The target is a KEOPS complex subunit from an unclassified Candidatus Bathyarchaeota archaeon.

Target sequence: MEMEAEILLKYANRREAEAVARAVSPDNVKVPCGLSVETKASGSKVFTTISYSGERVGTFISTIDDLLSCISVAERTFSAIKRSI

Starting nanobody, numbered sequentially along the chain: QVQLVESGGGLVQAGGSLRLSCAASGFDFDTSIIAWFRRAPGKEREFVAAIRIEYEVLYYTDSVKGRFTISRDHAKNTVSLQMNSLRPEDTAVYYCARTTDSRYIDRPGGYDYWGQGTRVTVSA

The two are predicted to dock like this:
């Protein structure tokens, strides 16, 4: 079974986009076997592509849910830092 | 009352394009996952593509990747499926469906509301 997902994110500026992209980078996210994650920042946008080749679609879906949670945390952290300045 | 109304089906030659639309009403669009499934003659419904509306997460089965594009128009509460490079094997009735449960995105049984379907025929 092969599936692909794309996560499309838009931010107010490059700094926020780059912060979110780092938080969900493969180097900072544990990726289960059979999954491939690629994240790119371009200007104020972040594109994450997730590809899955395996028999357990549930693993694929739960990994995307985990990535969305990481994105939410990164967004809140960036906002908190900006306000404390 | 929940409604999902598909449109845009028709007859097209192989290599052609069609754009399907799904107009949604009667539920919170922003918290929804909207999917396209298709049913070829004599076959079970199979997953084609889905979109999570809030974060704009797009899912595709491998056989349509690069040919089909799912998108949303938040102002009109519609989801569209742009189908390019159509093949005879894409011939089916296409259904729009809605769920709020991401665990079963690829399974028809995970969806709580269904449209009536729109027929797509791709001739050789």
């Amino acid at each position: 079974m092969e599936m692909e997902a794309e996560i499309l994110l838009k931010y107010a500026n490059r700094r926020e986009a780059e912060a979110v992209a780092r938080a969900v980078s493969p180097d900072n996210v544990k990726v289960p076997c059979g999954l491939s994650v690629e994240t790119k920042a371009s200007g104020s946008k972040v594109f994450t592509t997730i590809s899955y080749s395996g028999e357990r679609v549930g693993t694929f879906i739960s990994t995307i849910d985990d990535l969305l949670s990481c994105i939410s945390v990164a967004e809140r952290t960036f906002s908190a830092i900006k306000r404390s300045i | 009352q929940v409604q999902l109304v598909e449109s845009g089906g028709g007859l097209v030659q192989a290599g052609g394009s069609l754009r399907l639309s799904c107009a949604a009403s009667g539920f919170d669009f922003d918290t929804s996952i909207i999917a396209w499934f298709r049913r070829a003659p004599g076959k079970e419904r199979e997953f084609v593509a889905a979109i999570r509306i809030e974060y704009e997460v797009l899912y595709y089965t491998d056989s349509v990747k690069g040919r089909f594009t799912i998108s949303r128009d938040h102002a009109k509460n519609t989801v569209s499926l742009q189908m390019n490079s159509l093949r005879p094997e894409d011939t089916a009735v296409y259904y729009c469906a809605r769920t709020t449960d991401s665990r079963y995105i690829d399974r028809p049984g995970g969806y709580d509301y269904w449209g009536q379907g729109t027929r797509v025929t791709v001739s050789a």

All structures and binding outcomes described here are computed, not measured.

The first variant is Tyr55Asp + Val57His, in the binder's CDR2 loop. Tyr55 rests against Leu68 in a target helix, and binder Val57 touches both that leucine and Ile7 in a target strand. Predicted affinity falls sharply. No reliable binding arrangement emerges, perhaps because polar groups suit this hydrophobic patch poorly, although the two effects cannot be separated. The starting nanobody remains the working design.

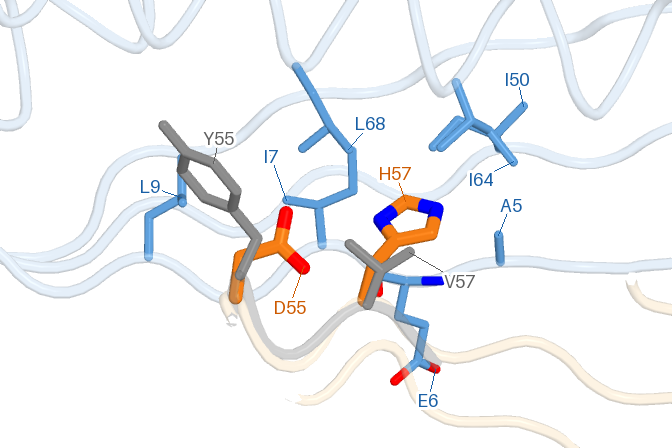
Tyr55Asp + Val57His on the starting pose, with old side chains gray, new ones orange and target residues, including Ile7 and Leu68, blue. Each close-up shows one of several predicted models, with close polar atoms joined by dashes; the text goes by what most predictions agree on, which may be fewer bonds.

Val57Thr + Asp106Tyr changes the same CDR2 valine, beside target Ile7 and Leu68, and a CDR3 aspartate that touches the target's own Val57. The calculation strongly favors the pair, which becomes the working design. Thr57 keeps the contact with Ile7 but not Leu68, while Tyr106 spreads across target Val57, Phe60 and Ile61. Elsewhere, binder Tyr55 gains contact with target Glu75, binder Phe47 leaves target Met3, and binder Tyr60 and Asp62 lose their backbone hydrogen bonds to target Glu4 and Glu2. An aromatic ring plausibly suits the nonpolar helical surface better than a carboxylate, but neither replacement can be credited alone.

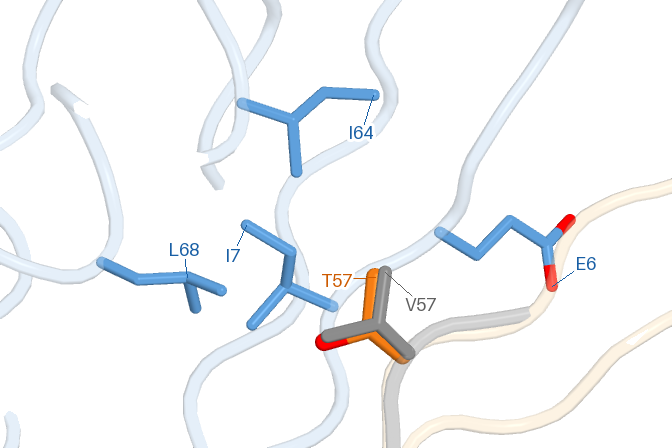
Val57Thr beside target Glu6, Ile7, Ile64 and Leu68.

Glu56Asp shortens a CDR2 residue that lies against target Leu8 and shares a backbone hydrogen bond with it. The predicted effect is strongly negative, and Glu56 stays. The binder can no longer be placed with confidence. One possibility is that the shorter side chain holds its negative charge too close to the paired backbones.

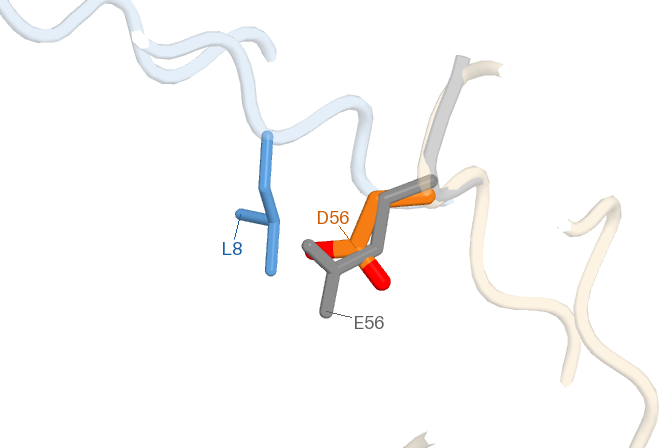
Glu56Asp on the earlier pose, next to target Leu8.

Leu58Lys alters a CDR2 leucine whose backbone bonds to that of target Glu6 and which also leans on target Leu8. Predicted affinity falls, so the leucine is kept. Lys58 preserves both interactions, and the contacts therefore do not explain the loss. Its flexible, charged side chain may simply be a poorer partner for Leu8.

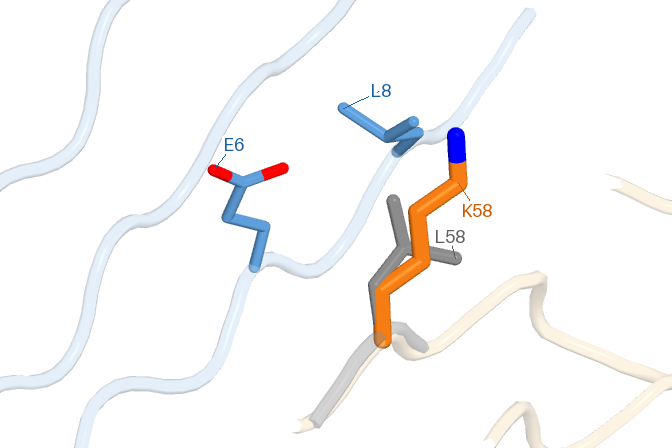
Leu58Lys with target Glu6 and Leu8.

Tyr55Asn + Tyr106Val replaces two aromatic residues. In the working design, Tyr55 contacts target Leu9, Leu68, Ile71 and Glu75 and hydrogen-bonds to that glutamate, while Tyr106 covers target Val57, Phe60 and Ile61. The variant is heavily disfavored by the calculation and is set aside. It yields no dependable complex. The smaller side chains probably cover less hydrophobic surface, though the share of each is unknown.

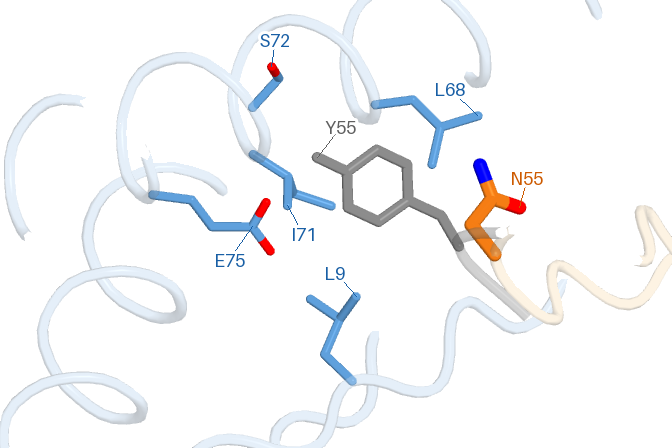
Tyr55Asn among target Leu9, Leu68, Ile71, Ser72 and Glu75.

In CDR3, Ser102Gly removes the side chain of a serine that hydrogen-bonds to Asp65 in a target helix. Predicted affinity falls steeply, and the serine is retained. The variant's binding geometry is uncertain. Loss of the hydroxyl is a likely cause, and glycine may also make the loop more flexible.

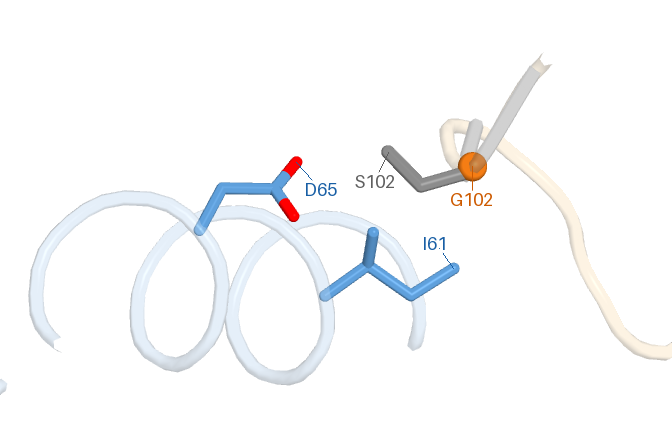
Ser102Gly on the earlier pose, near target Ile61 and Asp65.

Tyr55Leu puts an aliphatic side chain in place of the CDR2 ring that reaches target Leu9, Leu68, Ile71 and Glu75. The predicted effect is large and negative, leaving the working design unchanged. No convincing complex is obtained. Hydrophobic character alone thus appears insufficient here, as leucine lacks both the reach of the ring and a hydroxyl for Glu75.

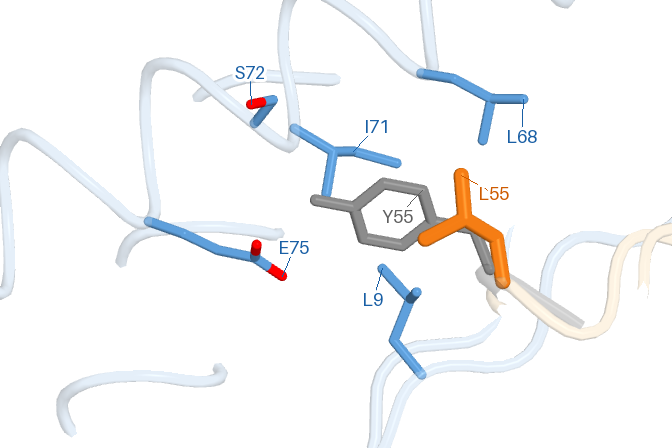
Tyr55Leu on the earlier pose, with target Leu9, Leu68, Ile71 and Glu75.

Glu56Asn exchanges the CDR2 glutamate paired with target Leu8 for a shorter, neutral amide. Predicted affinity rises, and the replacement joins Val57Thr + Asp106Tyr in the working design. Asn56 keeps the packing and the backbone pairing, and adds a hydrogen bond to the backbone of Leu8. Because the similarly sized aspartate fares badly, shortening is an unlikely explanation. The advantage more probably lies in the amide, which can donate a hydrogen bond where a carboxylate cannot.

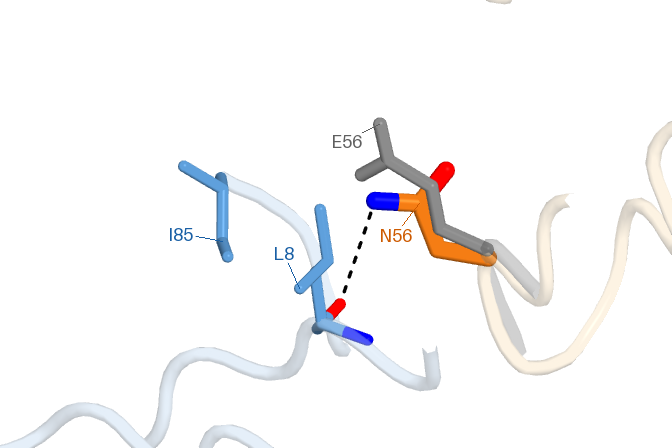
Glu56Asn with target Leu8 and Ile85.

Leu58His + Ser102Val changes the binder leucine that meets target Glu6 and Leu8, together with the serine bonded to target Asp65. The calculation strongly disfavors this combination, and it is dropped. Its contacts cannot be assigned reliably. Valine has no hydroxyl to offer Asp65 and histidine is more polar than leucine, so either could contribute.

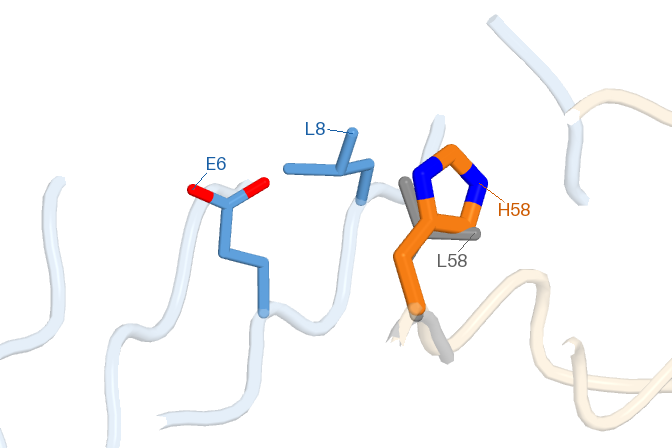
Leu58His on the earlier pose, beside target Glu6 and Leu8.

Leu58Thr places a smaller, β-branched residue at the CDR2 position that pairs with target Glu6 and touches target Leu8. Predicted affinity falls by a wide margin, and Leu58 stays. Thr58 maintains the backbone hydrogen bond but no longer reaches Leu8. Since lysine keeps that contact and carries a milder penalty, side-chain packing here seems to matter in addition to backbone pairing.

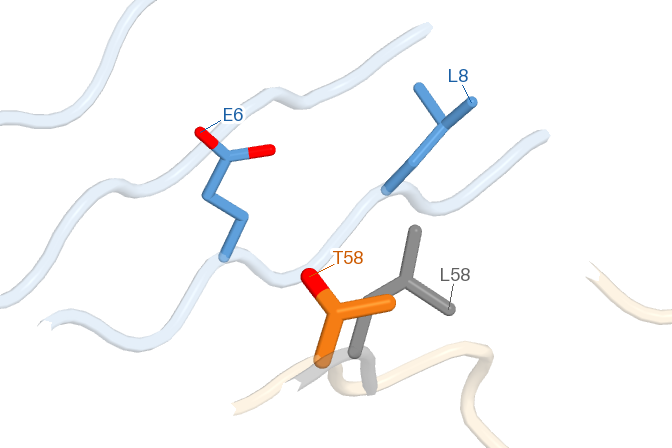
Leu58Thr with target Glu6 and Leu8.

Ser102Thr + Gly110Ala adds a methyl group at each of two CDR3 positions. Ser102 bonds to target Asp65, whereas Gly110 has no persistent contact with the target. The predicted effect is strongly negative, and neither replacement is kept. The binder's placement is unresolved, even though threonine retains a hydroxyl. Its branch may crowd the site, or alanine may disturb a loop shape that depends on glycine.

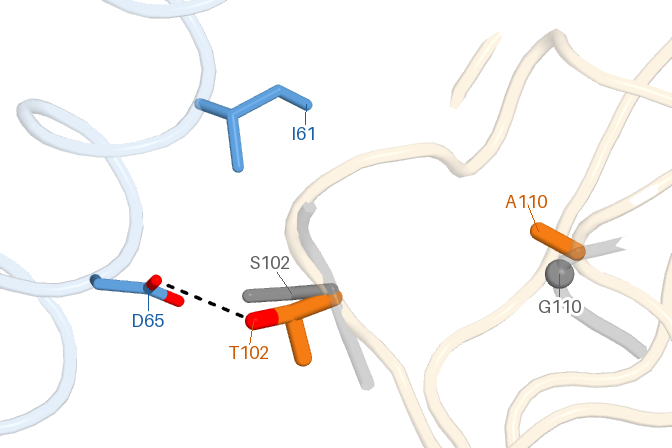
Ser102Thr + Gly110Ala, shown with target Ile61 and Asp65.

Arg52Phe + Leu58Lys lies within CDR2. Arg52 forms a salt bridge with target Asp65 and touches target Leu68, while Leu58 sits along the target strand at Glu6 and Leu8. Predicted affinity falls greatly, and the pair is discarded. No trustworthy arrangement is found. Leu58Lys alone is less damaging in the earlier background, which suggests an added cost from losing the salt bridge, although Arg52Phe is not examined by itself.

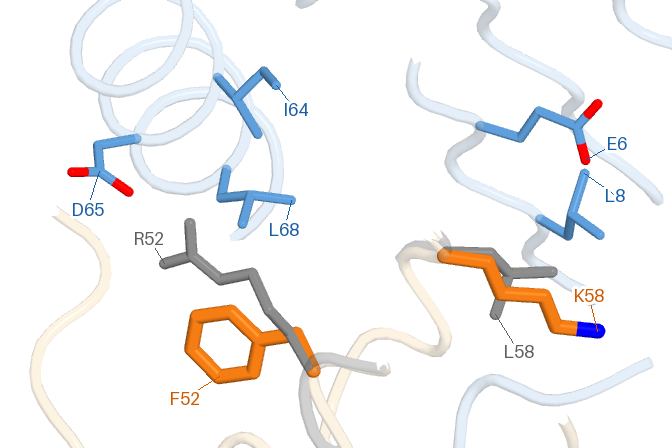
Arg52Phe + Leu58Lys on the earlier pose, with target Glu6, Leu8, Asp65 and Leu68.

Also in CDR2, Glu54Ser + Thr57Ile replaces a glutamate with no lasting target contact and the threonine that rests on target Ile7. The variant is strongly disfavored by the calculation and is not carried forward. Its mode of binding is unclear. Isoleucine may be too bulky, but an indirect role for Glu54 cannot be excluded.

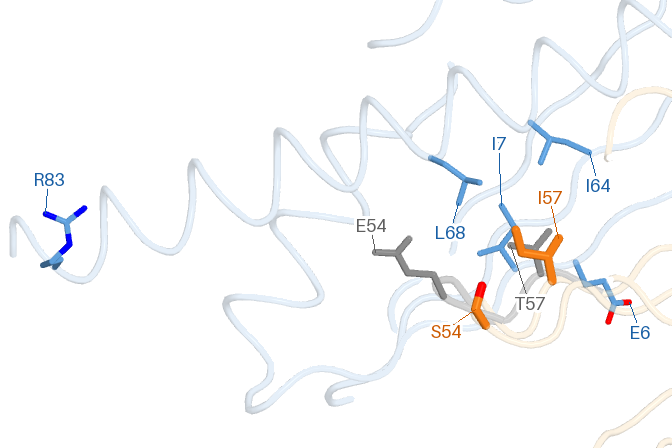
Glu54Ser + Thr57Ile, shown with target Ile7, Ile64, Leu68 and Arg83.

Tyr55Trp + Ser102Tyr enlarges two binder side chains. Tyr55 now touches target Ser72 as well as Leu9, Leu68, Ile71 and Glu75, and Ser102 still bonds to target Asp65. A large fall in predicted affinity leaves the working design as it is. Without a credible complex, the cause can only be inferred: tryptophan may not reproduce the hydrogen bond to Glu75, and tyrosine may not fit where serine does.

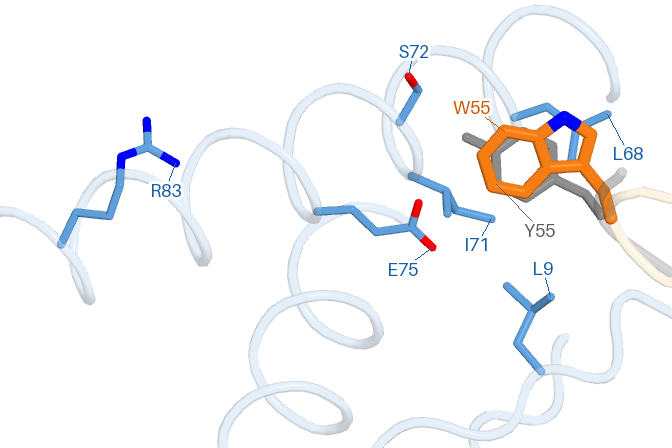
Tyr55Trp among target Leu9, Leu68, Ile71, Ser72 and Glu75.

Thr57Ile on its own changes the binder residue against target Ile7 while leaving Glu54 in place. The predicted effect is strongly negative, so threonine remains. The binder again has no well-defined position, showing that this replacement is enough to cause a loss without Glu54Ser. Valine and threonine, which are similar in size, are both accommodated, whereas variants with the larger isoleucine or histidine are not. This pattern suggests limited space.

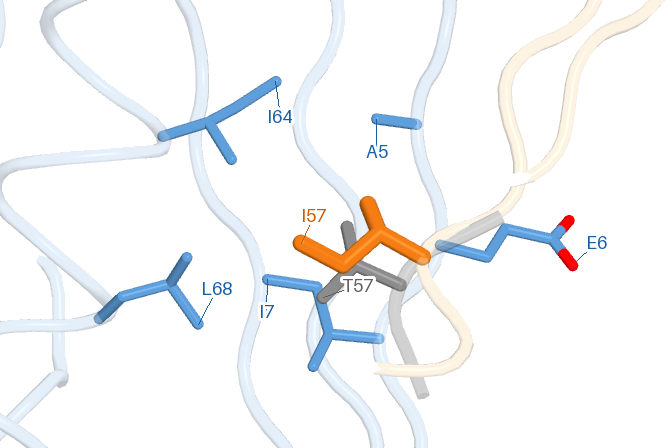
Thr57Ile with target Ala5, Glu6, Ile7, Ile64 and Leu68.

Leu58Thr + Tyr106Asp shortens the binder leucine on target Leu8 and restores the original aspartate in place of the tyrosine that now touches target Val57 and Ile61. The calculation heavily disfavors the variant, which is not adopted. No reliable contacts can be described. A charge probably suits that nonpolar patch poorly, but Leu58Thr is already very costly alone, so the contribution of position 106 remains unresolved.

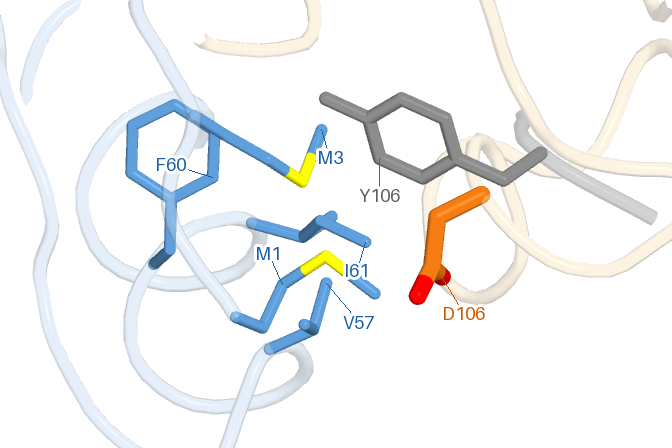
Tyr106Asp near target Val57, Phe60 and Ile61.

The best design overall is Glu56Asn + Val57Thr + Asp106Tyr. Its predicted affinity is far above that of the starting nanobody, and its interface is modelled with moderate confidence.

Final sequence: QVQLVESGGGLVQAGGSLRLSCAASGFDFDTSIIAWFRRAPGKEREFVAAIRIEYNTLYYTDSVKGRFTISRDHAKNTVSLQMNSLRPEDTAVYYCARTTDSRYIYRPGGYDYWGQGTRVTVSA

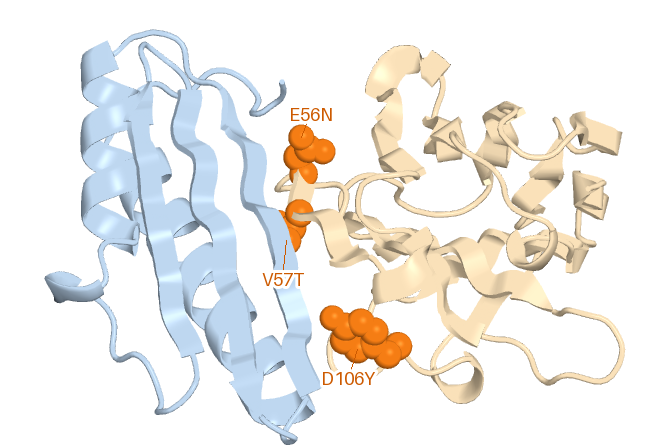
The whole final complex, with the target pale blue, the binder pale orange and the side chains of Glu56Asn + Val57Thr + Asp106Tyr as orange spheres.

Against this target, the predictions favor a binder whose CDR2 pairs with the strand backbone at Glu6 and Leu8 while covering the nearby hydrophobic side chains. Along this stretch of the binder, they prefer a neutral, hydrogen-bond-donating asparagine at 56, a compact residue such as threonine at 57, and a leucine at 58 that reaches target Leu8. Binder Tyr59, against target Ala5, Phe60 and Ile64, and framework Lys65, in a salt bridge with target Glu4, extend the modelled interface, though neither is varied.

On the target's helical surface, the predictions favor tyrosine at binder position 55, where it combines broad packing around Leu68 and Ile71 with a hydrogen bond to Glu75. Target Asp65 is best served by the small hydroxyl side chain of Ser102 and the positive charge of Arg52, and target Val57 and Ile61 by the ring of Tyr106, although the evidence for positions 52 and 106 comes only from paired replacements. The changes to avoid, by these calculations, are loss of the tyrosine at 55, aspartate at 56, extra bulk at 57, a short or charged side chain at 58, and loss of the serine at 102.